Student: The target is an EF-hand domain-containing protein from Cyanobacteriota: MNTQLVNSLVQIIESLTPEERTLLFEQLRSKSIQVTAGVCGGQPRIRNTRIPVWTLVAFRQQGADDEELLRNYPSLTSSDLSAAWAYYEQHREEGDRAIAALDEDGDG

The starting minibinder is: SMPTPAELRKFRRRARLNVLVIITLLKDNGLTEDEQTVNVSDLSEAKQRAYLRAFEDAVRAANREFADKYRLSVEQVGDNIILRIRRVGQ

Here is the predicted structure of the unmutated complex.
């Protein structure tokens, strides 16, 4: 734990304008979602987990609330879910196609 | 308490979605086997039984559909429904 580094970052963050602070937190939130070739088929996933954003969205569309999702994915936080929802809103067409493709794969 | 018809439909949809997800992730991550856990501690015993039956039905259908590719199983251990998959012929 580098306490001096953390204290320095706090001082820098406190010096930002409200607009700059909003931009910083938006950029930090977007880093909660990773895209890696060969992991989850290149789909966006939560941090370094194998939990795709589109999986979470698919369950949410079927009525799962945040509490249920956190119970079933205990490695996630409420902040992770917020990042997933924001990512989906920024990539709706891609997400809707990926979720629809799930139904095609499970044709039965 | 016993599940309502609406709850039964929800359980079937969720079980089917879980099965679709585990198949897709096995394929997309290049895995030979995988496991997914669904915690059901928030459900009454009767609702847990109904949800497990929905999983069993979804697993049976997937095993029939993909008999040459995947083998799925499901069981309940305590408050957890455990869904497993492996590739056939591995």
């Amino acid at each position: 734990m580098n306490t001096q580094l953390v204290n320095s970052l706090v001082q820098i963050i406190e010096s930002l304008t409200p607009e700059e602070r909003t931009l910083l937190f938006e950029q930090l939130r977007s880093k909660s979602i990773q895209v890696t070739a060969g992991v989850c088929g290149g789909q966006p996933r939560i941090r370094n987990t194998r939990i795709p954003v589109w999986t979470l969205v698919a369950f949410r569309q079927q009525g799962a609330d945040d509490e249920e999702l956190l119970r079933n994915y205990p490695s996630l936080t409420s902040s992770d879910l917020s990042a997933a929802w924001a990512y989906y809103e920024q990539h709706r067409e891609e997400g809707d196609r990926a979720i629809a493709a799930l139904d095609e794969d499970g044709d039965g | 308490s016993m599940p309502t018809p609406a709850e039964l439909r929800k359980f079937r949809r969720r079980a089917r979605l879980n099965v679709l997800v585990i198949i897709t992730l096995l394929k997309d991550n290049g895995l030979t086997e995988d496991e997914q856990t669904v915690n059901v501690s928030d459900l009454s015993e009767a609702k847990q039984r109904a949800y497990l039956r929905a999983f069993e039905d979804a697993v049976r259908a997937a095993n029939r559909e993909f008999a040459d590719k995947y083998r799925l199983s499901v069981e309940q251990v305590g408050d957890n429904i455990i869904l497993r998959i492996r590739r056939v012929g591995q």

Every structure here, like every gain, loss or tie, is computed rather than measured.

The first candidate has glutamine in place of the binder's Arg14 and tyrosine in place of its Leu20. How does it fare?

Tutor: Arg14 rests against target Phe59, Gln62 and Ala64, hydrogen-bonds to the Gln62 backbone and forms a salt bridge with Glu68. Leu20 touches target Gly106. The candidate scores far below the start, which remains the working design. No reliable binding arrangement emerges, perhaps partly because glutamine lacks arginine's reach and charge.

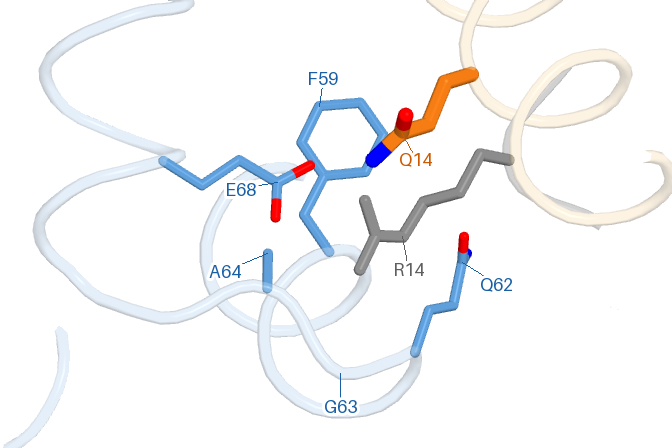
Glutamine in place of Arg14 near target Phe59, Gln62 and Glu68, with the old side chain gray, the new orange and target residues blue. In every panel, a dashed line is a polar contact in that particular model; the text follows the consensus of the predictions, so the two can differ.

Student: What about glutamine in place of Thr24 and arginine in place of Glu65?

Tutor: Thr24, on the binder's first helix, touches target Leu102; Glu65, on the second, grazes target Asp107 and Gly108. The modelled interface improves, and both changes enter the working design. Gln24 keeps the leucine contact, while Arg65 lies against Asp107. Replacing a negative charge with a positive one beside that aspartate plausibly helps, though neither change is tested alone.

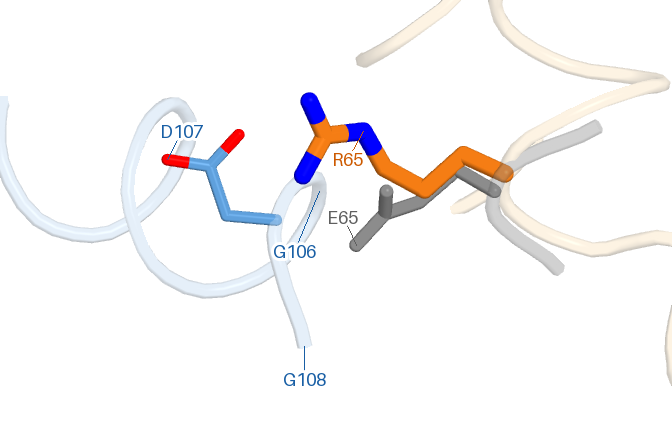
Arginine in place of Glu65, near target Gly106, Asp107 and Gly108.

Student: And tyrosine in place of Leu20 with valine in place of Gln36?

Tutor: Leu20 now meets target Leu102 and Gly106, and Gln36, on the binder's first strand, brushes target Tyr73. The pair is predicted to be very harmful. Tyr20 contacts target Leu102 and Asp103, Val36 has no lasting partner, and binder Arg14 leaves target Phe59 while bonding to the Gly63 backbone. The bulkier ring may shift the helix.

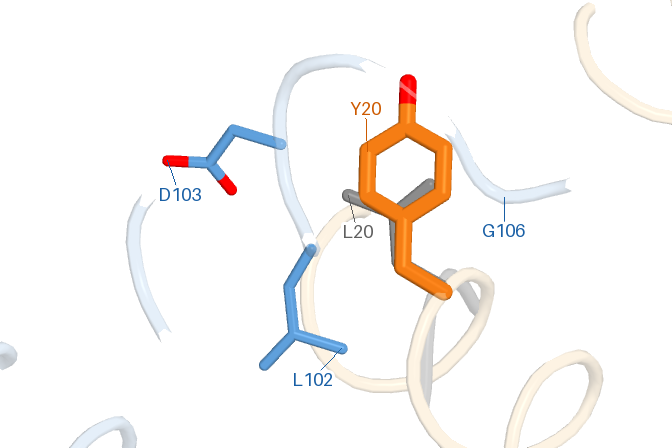
Tyrosine in place of Leu20, near target Leu102, Asp103 and Gly106.

Student: How about glutamate in place of Asn29 and tyrosine in place of Val38?

Tutor: Asn29 hydrogen-bonds to the target's Cys40 backbone and touches its Arg50; Val38 skims target Asn72. This scores below the working design. Glu29 gains a salt bridge to Arg50 but loses the backbone bond, and Tyr38 makes no persistent contact. The charge pair may not repay that lost bond.

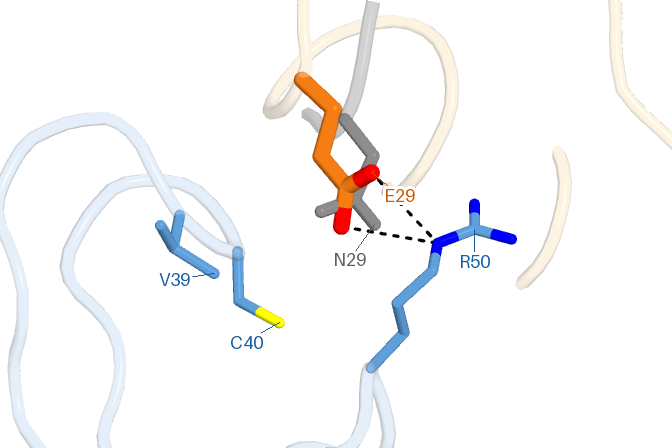
Glutamate in place of Asn29, near target Cys40 and Arg50.

Student: What follows from proline in place of Met2 and aspartate in place of Asn18?

Tutor: Met2 sits in a loop without steady target contact, while Asn18 leans on target Phe59. These changes are predicted to destabilize the complex greatly, and the binder's placement becomes uncertain. A negative charge against a nonpolar ring could be costly.

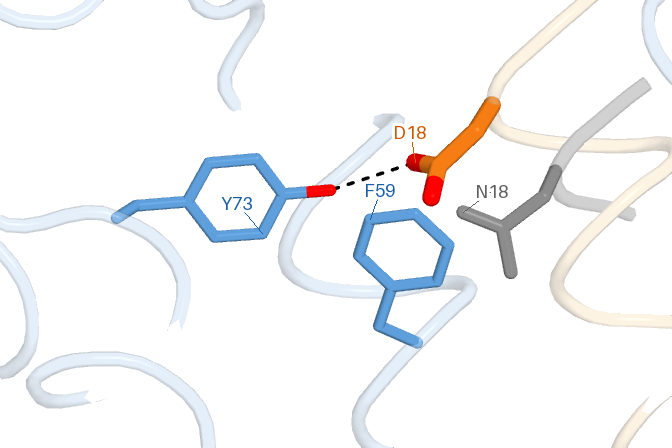
Aspartate in place of Asn18, near target Phe59 and Tyr73.

Student: And leucine in place of Asn18 with tyrosine in place of Asn39?

Tutor: Asn18 touches target Phe59; Asn39 touches target Arg71 and bonds through its own backbone to target Asn72. The pair is predicted to be harmless but brings no gain, so it is not kept. Leu18 still meets Phe59, and Tyr39 retains the backbone bond while resting on target Asn72 and Pro74. Binder Lys27 loses its salt bridge to target Asp105, so gains and losses may cancel.

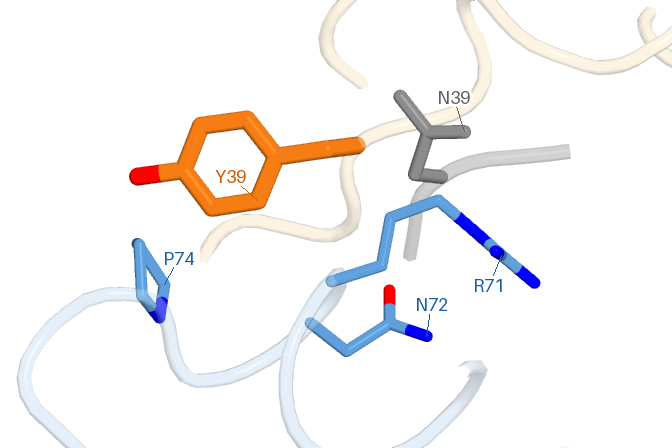
Tyrosine in place of Asn39, near target Arg71, Asn72 and Pro74.

Student: What about asparagine in place of Arg14 and tyrosine in place of Gln36?

Tutor: Arg14 spans the target patch from Phe59 to Glu68, whereas Gln36 only grazes target Tyr73. The modelled interface deteriorates sharply, leaving no dependable arrangement. Short, neutral asparagine probably cannot cover that patch.

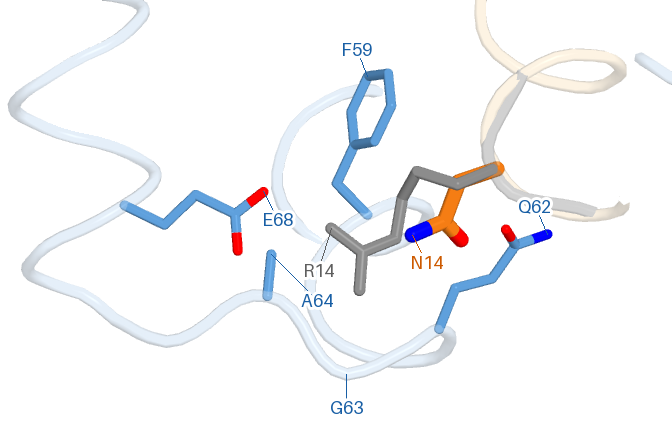
Asparagine in place of Arg14, overlaid on the working design near target Phe59 and Glu68.

Student: Suppose we have glutamine in place of Arg14, valine in place of Leu20 and serine in place of Val21?

Tutor: Along the first helix, Arg14 pairs with target Glu68, Leu20 meets target Leu102 and Gly106, and Val21 meets target Thr55. The candidate scores far below the working design and cannot be placed with confidence. All three side chains shrink, which likely strips packing from this helix face.

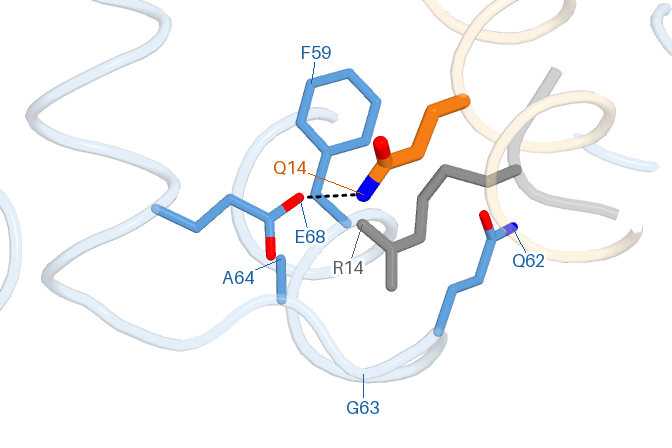
Glutamine in place of Arg14, near target Phe59, Gln62 and Glu68.

Student: And isoleucine in place of Leu17 with tyrosine in place of Lys69?

Tutor: Leu17 nestles among target Ala58, Phe59 and Gln62; Lys69, in a loop, hardly reaches target Gly108. This is predicted to be very harmful, with no clear binding geometry. Isoleucine branches closer to the backbone than leucine and may fit poorly, although the tyrosine could contribute.

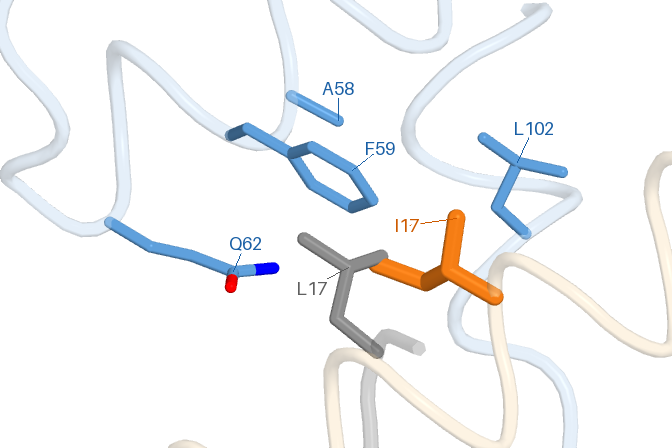
Isoleucine in place of Leu17, near target Ala58, Phe59 and Gln62.

Student: How do isoleucine in place of Asn29 and isoleucine in place of Arg65 fare?

Tutor: Asn29 engages target Cys40 and Arg50, and Arg65 lies against target Asp107. The changes are predicted to destabilize the complex severely, and no trustworthy arrangement remains. Both sites probably prefer polar partners, and isoleucine's side chain offers neither hydrogen bonds nor charge.

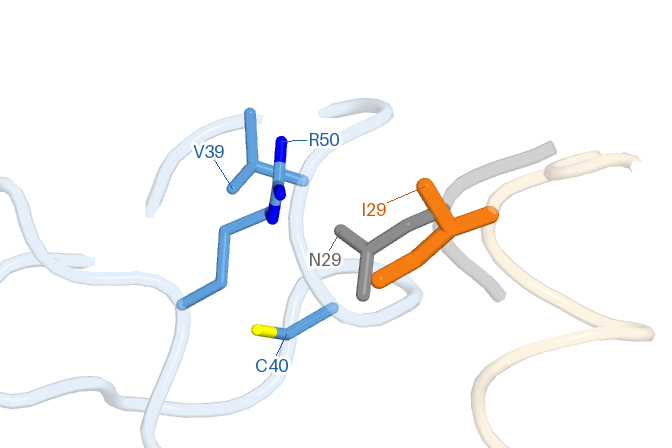
Isoleucine in place of Asn29, overlaid on the working design near target Cys40 and Arg50.

Student: What about tyrosine in place of Arg16, glutamate in place of Val21 and proline in place of Asp42?

Tutor: Arg16 and the loop residue Asp42 form salt bridges with target Asp103 and Arg71, respectively, and Val21 touches target Thr55. The modelled interface deteriorates greatly, leaving the binder's position unresolved. Removing those charge pairs and burying a glutamate could each be responsible.

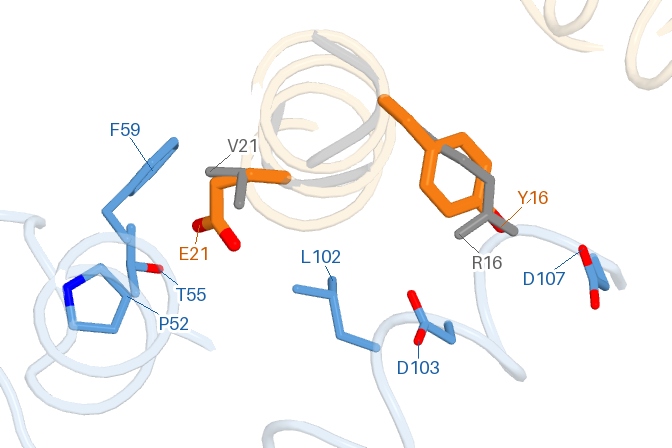
Glutamate in place of Val21 and tyrosine in place of Arg16, overlaid on the working design near target Thr55 and Asp103.

Student: And asparagine in place of Lys10, glutamate in place of Val21 and lysine in place of Asp28?

Tutor: Lys10 has no regular partner, Val21 meets target Thr55, and Asp28 rests on the target loop at Cys40 and Gly41. This scores far below the working design, without a credible placement. Charge at binder position 21 is again a suspect, as is the charge reversal beside the loop.

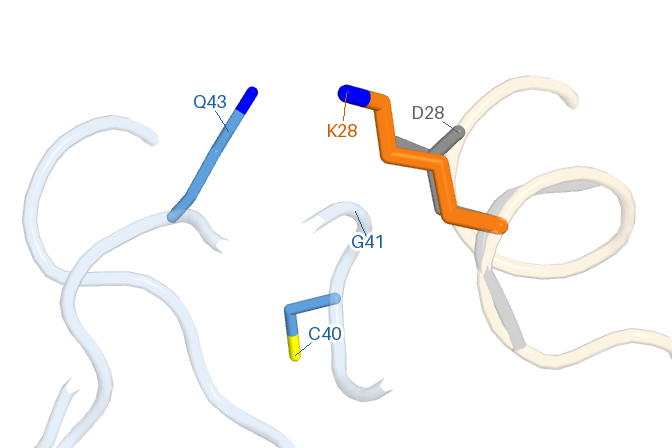
Lysine in place of Asp28, overlaid on the working design near target Cys40, Gly41 and Gln43.

Student: What happens with isoleucine in place of Leu17 and histidine in place of Asn39?

Tutor: Leu17 contacts target Ala58, Phe59 and Gln62, and Asn39 contacts target Arg71 and Asn72. The pair is predicted to be very harmful, and its contacts are too uncertain to read. Isoleucine at 17 now fares badly with different companions, suggesting that leucine's shape matters.

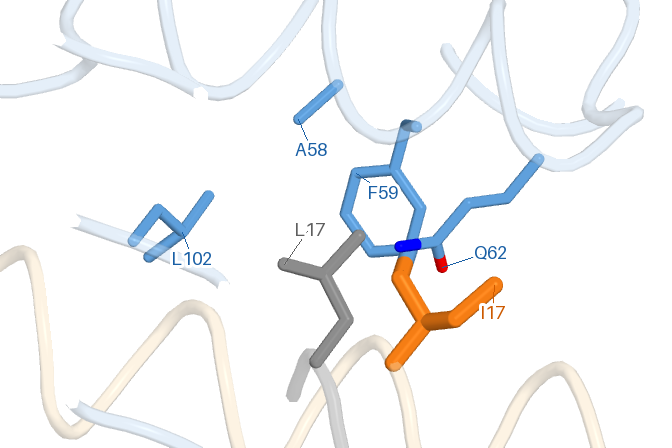
Isoleucine in place of Leu17, near target Ala58, Phe59 and Gln62.

Student: How about histidine in place of Asn18, phenylalanine in place of Leu25 and aspartate in place of Asn39?

Tutor: The old residues touch target Phe59, Pro52 and Arg71, respectively. The modelled interface deteriorates. Each replacement keeps that partner, but binder Leu20 loses target Leu102. The larger phenylalanine might nudge the helix, though the contacts single out no culprit.

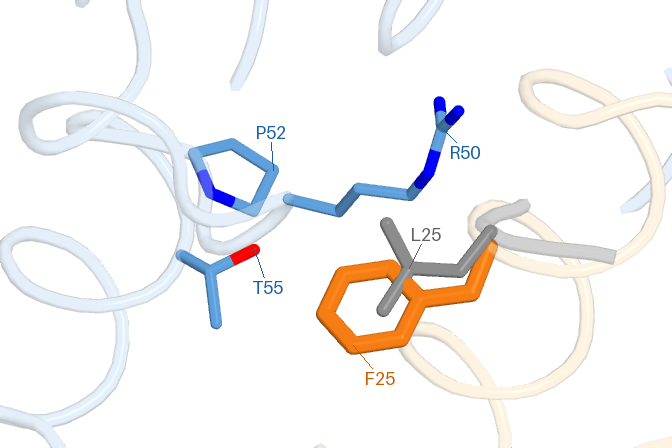
Phenylalanine in place of Leu25, near target Arg50, Pro52 and Thr55.

Student: And glutamate in place of Lys10 with glycine in place of Arg14?

Tutor: Lys10 makes no lasting contact, while Arg14 holds target Phe59, Gln62, Ala64 and Glu68. This is predicted to destabilize the complex greatly, with no settled arrangement. Glycine removes the whole side chain and may also loosen the helix.

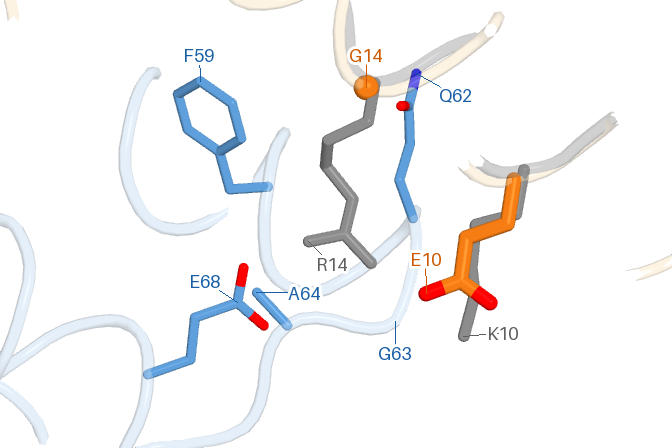
Glycine in place of Arg14 and glutamate in place of Lys10, overlaid on the working design near target Gln62 and Glu68.

Student: What about valine in place of Leu26 and isoleucine in place of Thr37?

Tutor: Leu26, on the first helix, has no steady target partner; Thr37, on the strand, brushes target Asn72. The candidate scores above the working design and replaces it. Val26 and Ile37 add no contacts themselves. Elsewhere, the binder's Arg13 backbone and Arg14 gain hydrogen bonds to target Gln62, and its Leu25 leaves target Pro52. The benefit may be indirect, through the binder's own packing.

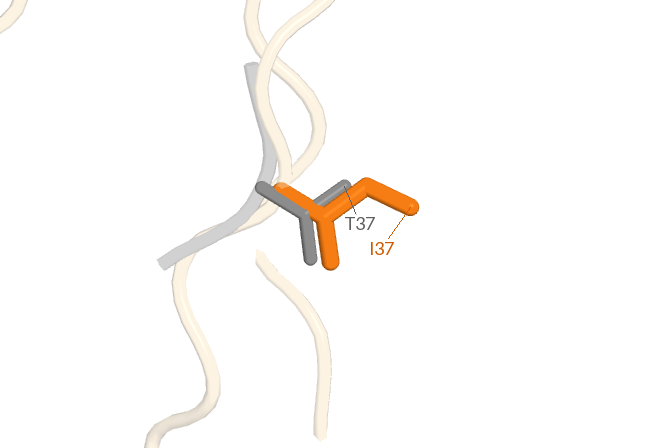
Isoleucine in place of Thr37, with no target residue close enough to draw.

Student: And histidine in place of Asn18, lysine in place of Gln24 and serine in place of Leu25?

Tutor: The old residues now touch target Phe59, Leu102 and Arg50, respectively. Together the changes are predicted to be helpful, and all are carried forward. His18 and Lys24 keep those partners, Ser25 loses contact, and binder Gln36 now bonds to the target's Asn72 backbone and rests on its Tyr73. Lysine may suit the acidic stretch around target Leu102, but the credit cannot be divided.

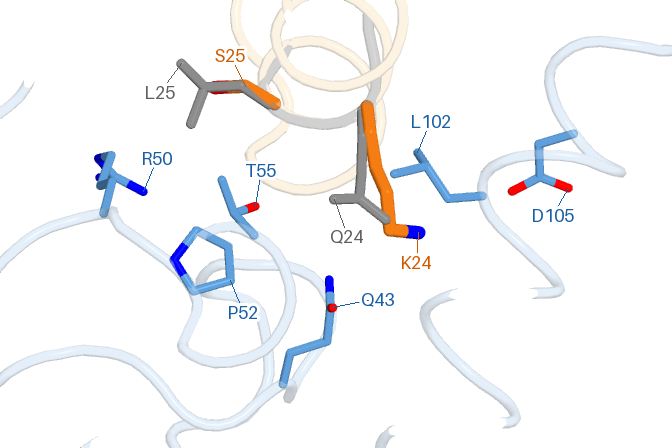
Lysine in place of Gln24 and serine in place of Leu25, near target Arg50, Leu102 and Asp105.

Student: What comes of serine in place of Arg14 and serine in place of Lys24?

Tutor: Arg14 engages target Phe59, Gln62, Ala64 and Glu68, and Lys24 lies on target Leu102. The modelled interface deteriorates sharply, and no convincing placement appears. Serine is probably too short to supply either set of contacts.

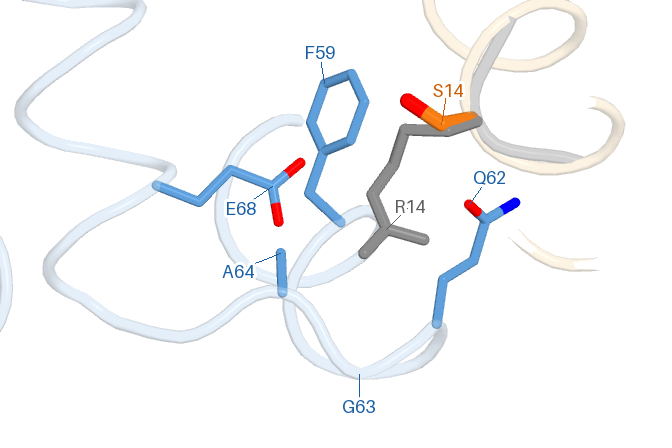
Serine in place of Arg14, overlaid on the working design near target Phe59 and Glu68.

Student: And alanine in place of Arg14, arginine in place of Lys24 and histidine in place of Asn29?

Tutor: Arg14 and Lys24 have those same partners, and Asn29 meets target Cys40 and Arg50. This scores below the working design. Ala14 offers only a backbone bond to target Gln62, Arg24 trades target Leu102 for a salt bridge with Asp105, and His29 keeps asparagine's partners while adding target Val39. Binder Asp28 loses its backbone bond to target Gly41. The new contacts, or alanine's preference for helices, may cushion the loss of Arg14.

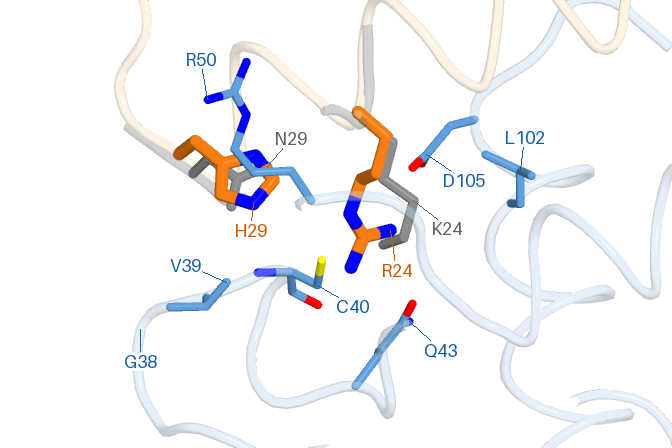
Histidine in place of Asn29 and arginine in place of Lys24, near target Cys40, Arg50 and Asp105.

Student: Which design ranks highest, and what does this target want?

Tutor: The working design with His18, Lys24, Ser25, Val26, Ile37 and Arg65 leads, scoring far above the start: SMPTPAELRKFRRRARLHVLVIIKSVKDNGLTEDEQIVNVSDLSEAKQRAYLRAFEDAVRAANRRFADKYRLSVEQVGDNIILRIRRVGQ

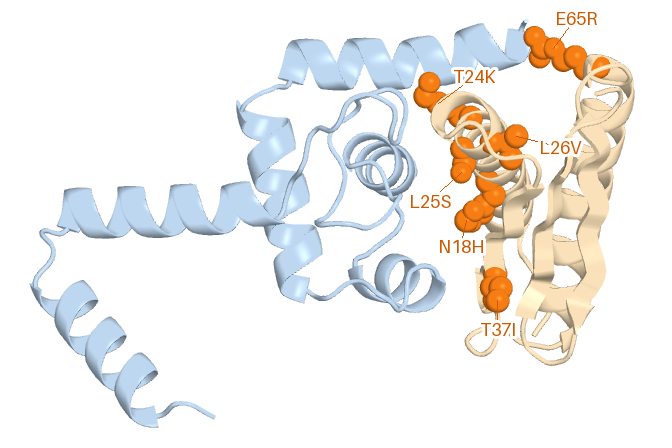
The final complex, with the target pale blue, the binder pale orange and side chains that differ from the start as orange spheres.

Tutor: The predictions favor a binder helix with a long, positive arginine at 14 for target Phe59, Gln62 and Glu68, leucine at 17 against target Ala58 and Phe59, and modest nonpolar side chains at 20 and 21 for target Leu102 and Thr55. Further along, they favor polar Asp28 and Asn29 bonding to the target loop at Cys40 and Gly41. Binder Gln36, Asn39 and Asp42 supply hydrogen bonds and a salt bridge around target Arg71 and Asn72, while positive residues at 24 and 65 appear to suit the target's acidic end.

Binder position 18 accepts asparagine, leucine or histidine in some combinations. Although the changes always come in groups, the predictions argue against shortening Arg14, isoleucine at 17, tyrosine at 20, negative charge at 18 or 21, and giving up the hydrogen bond from position 29 to the target backbone.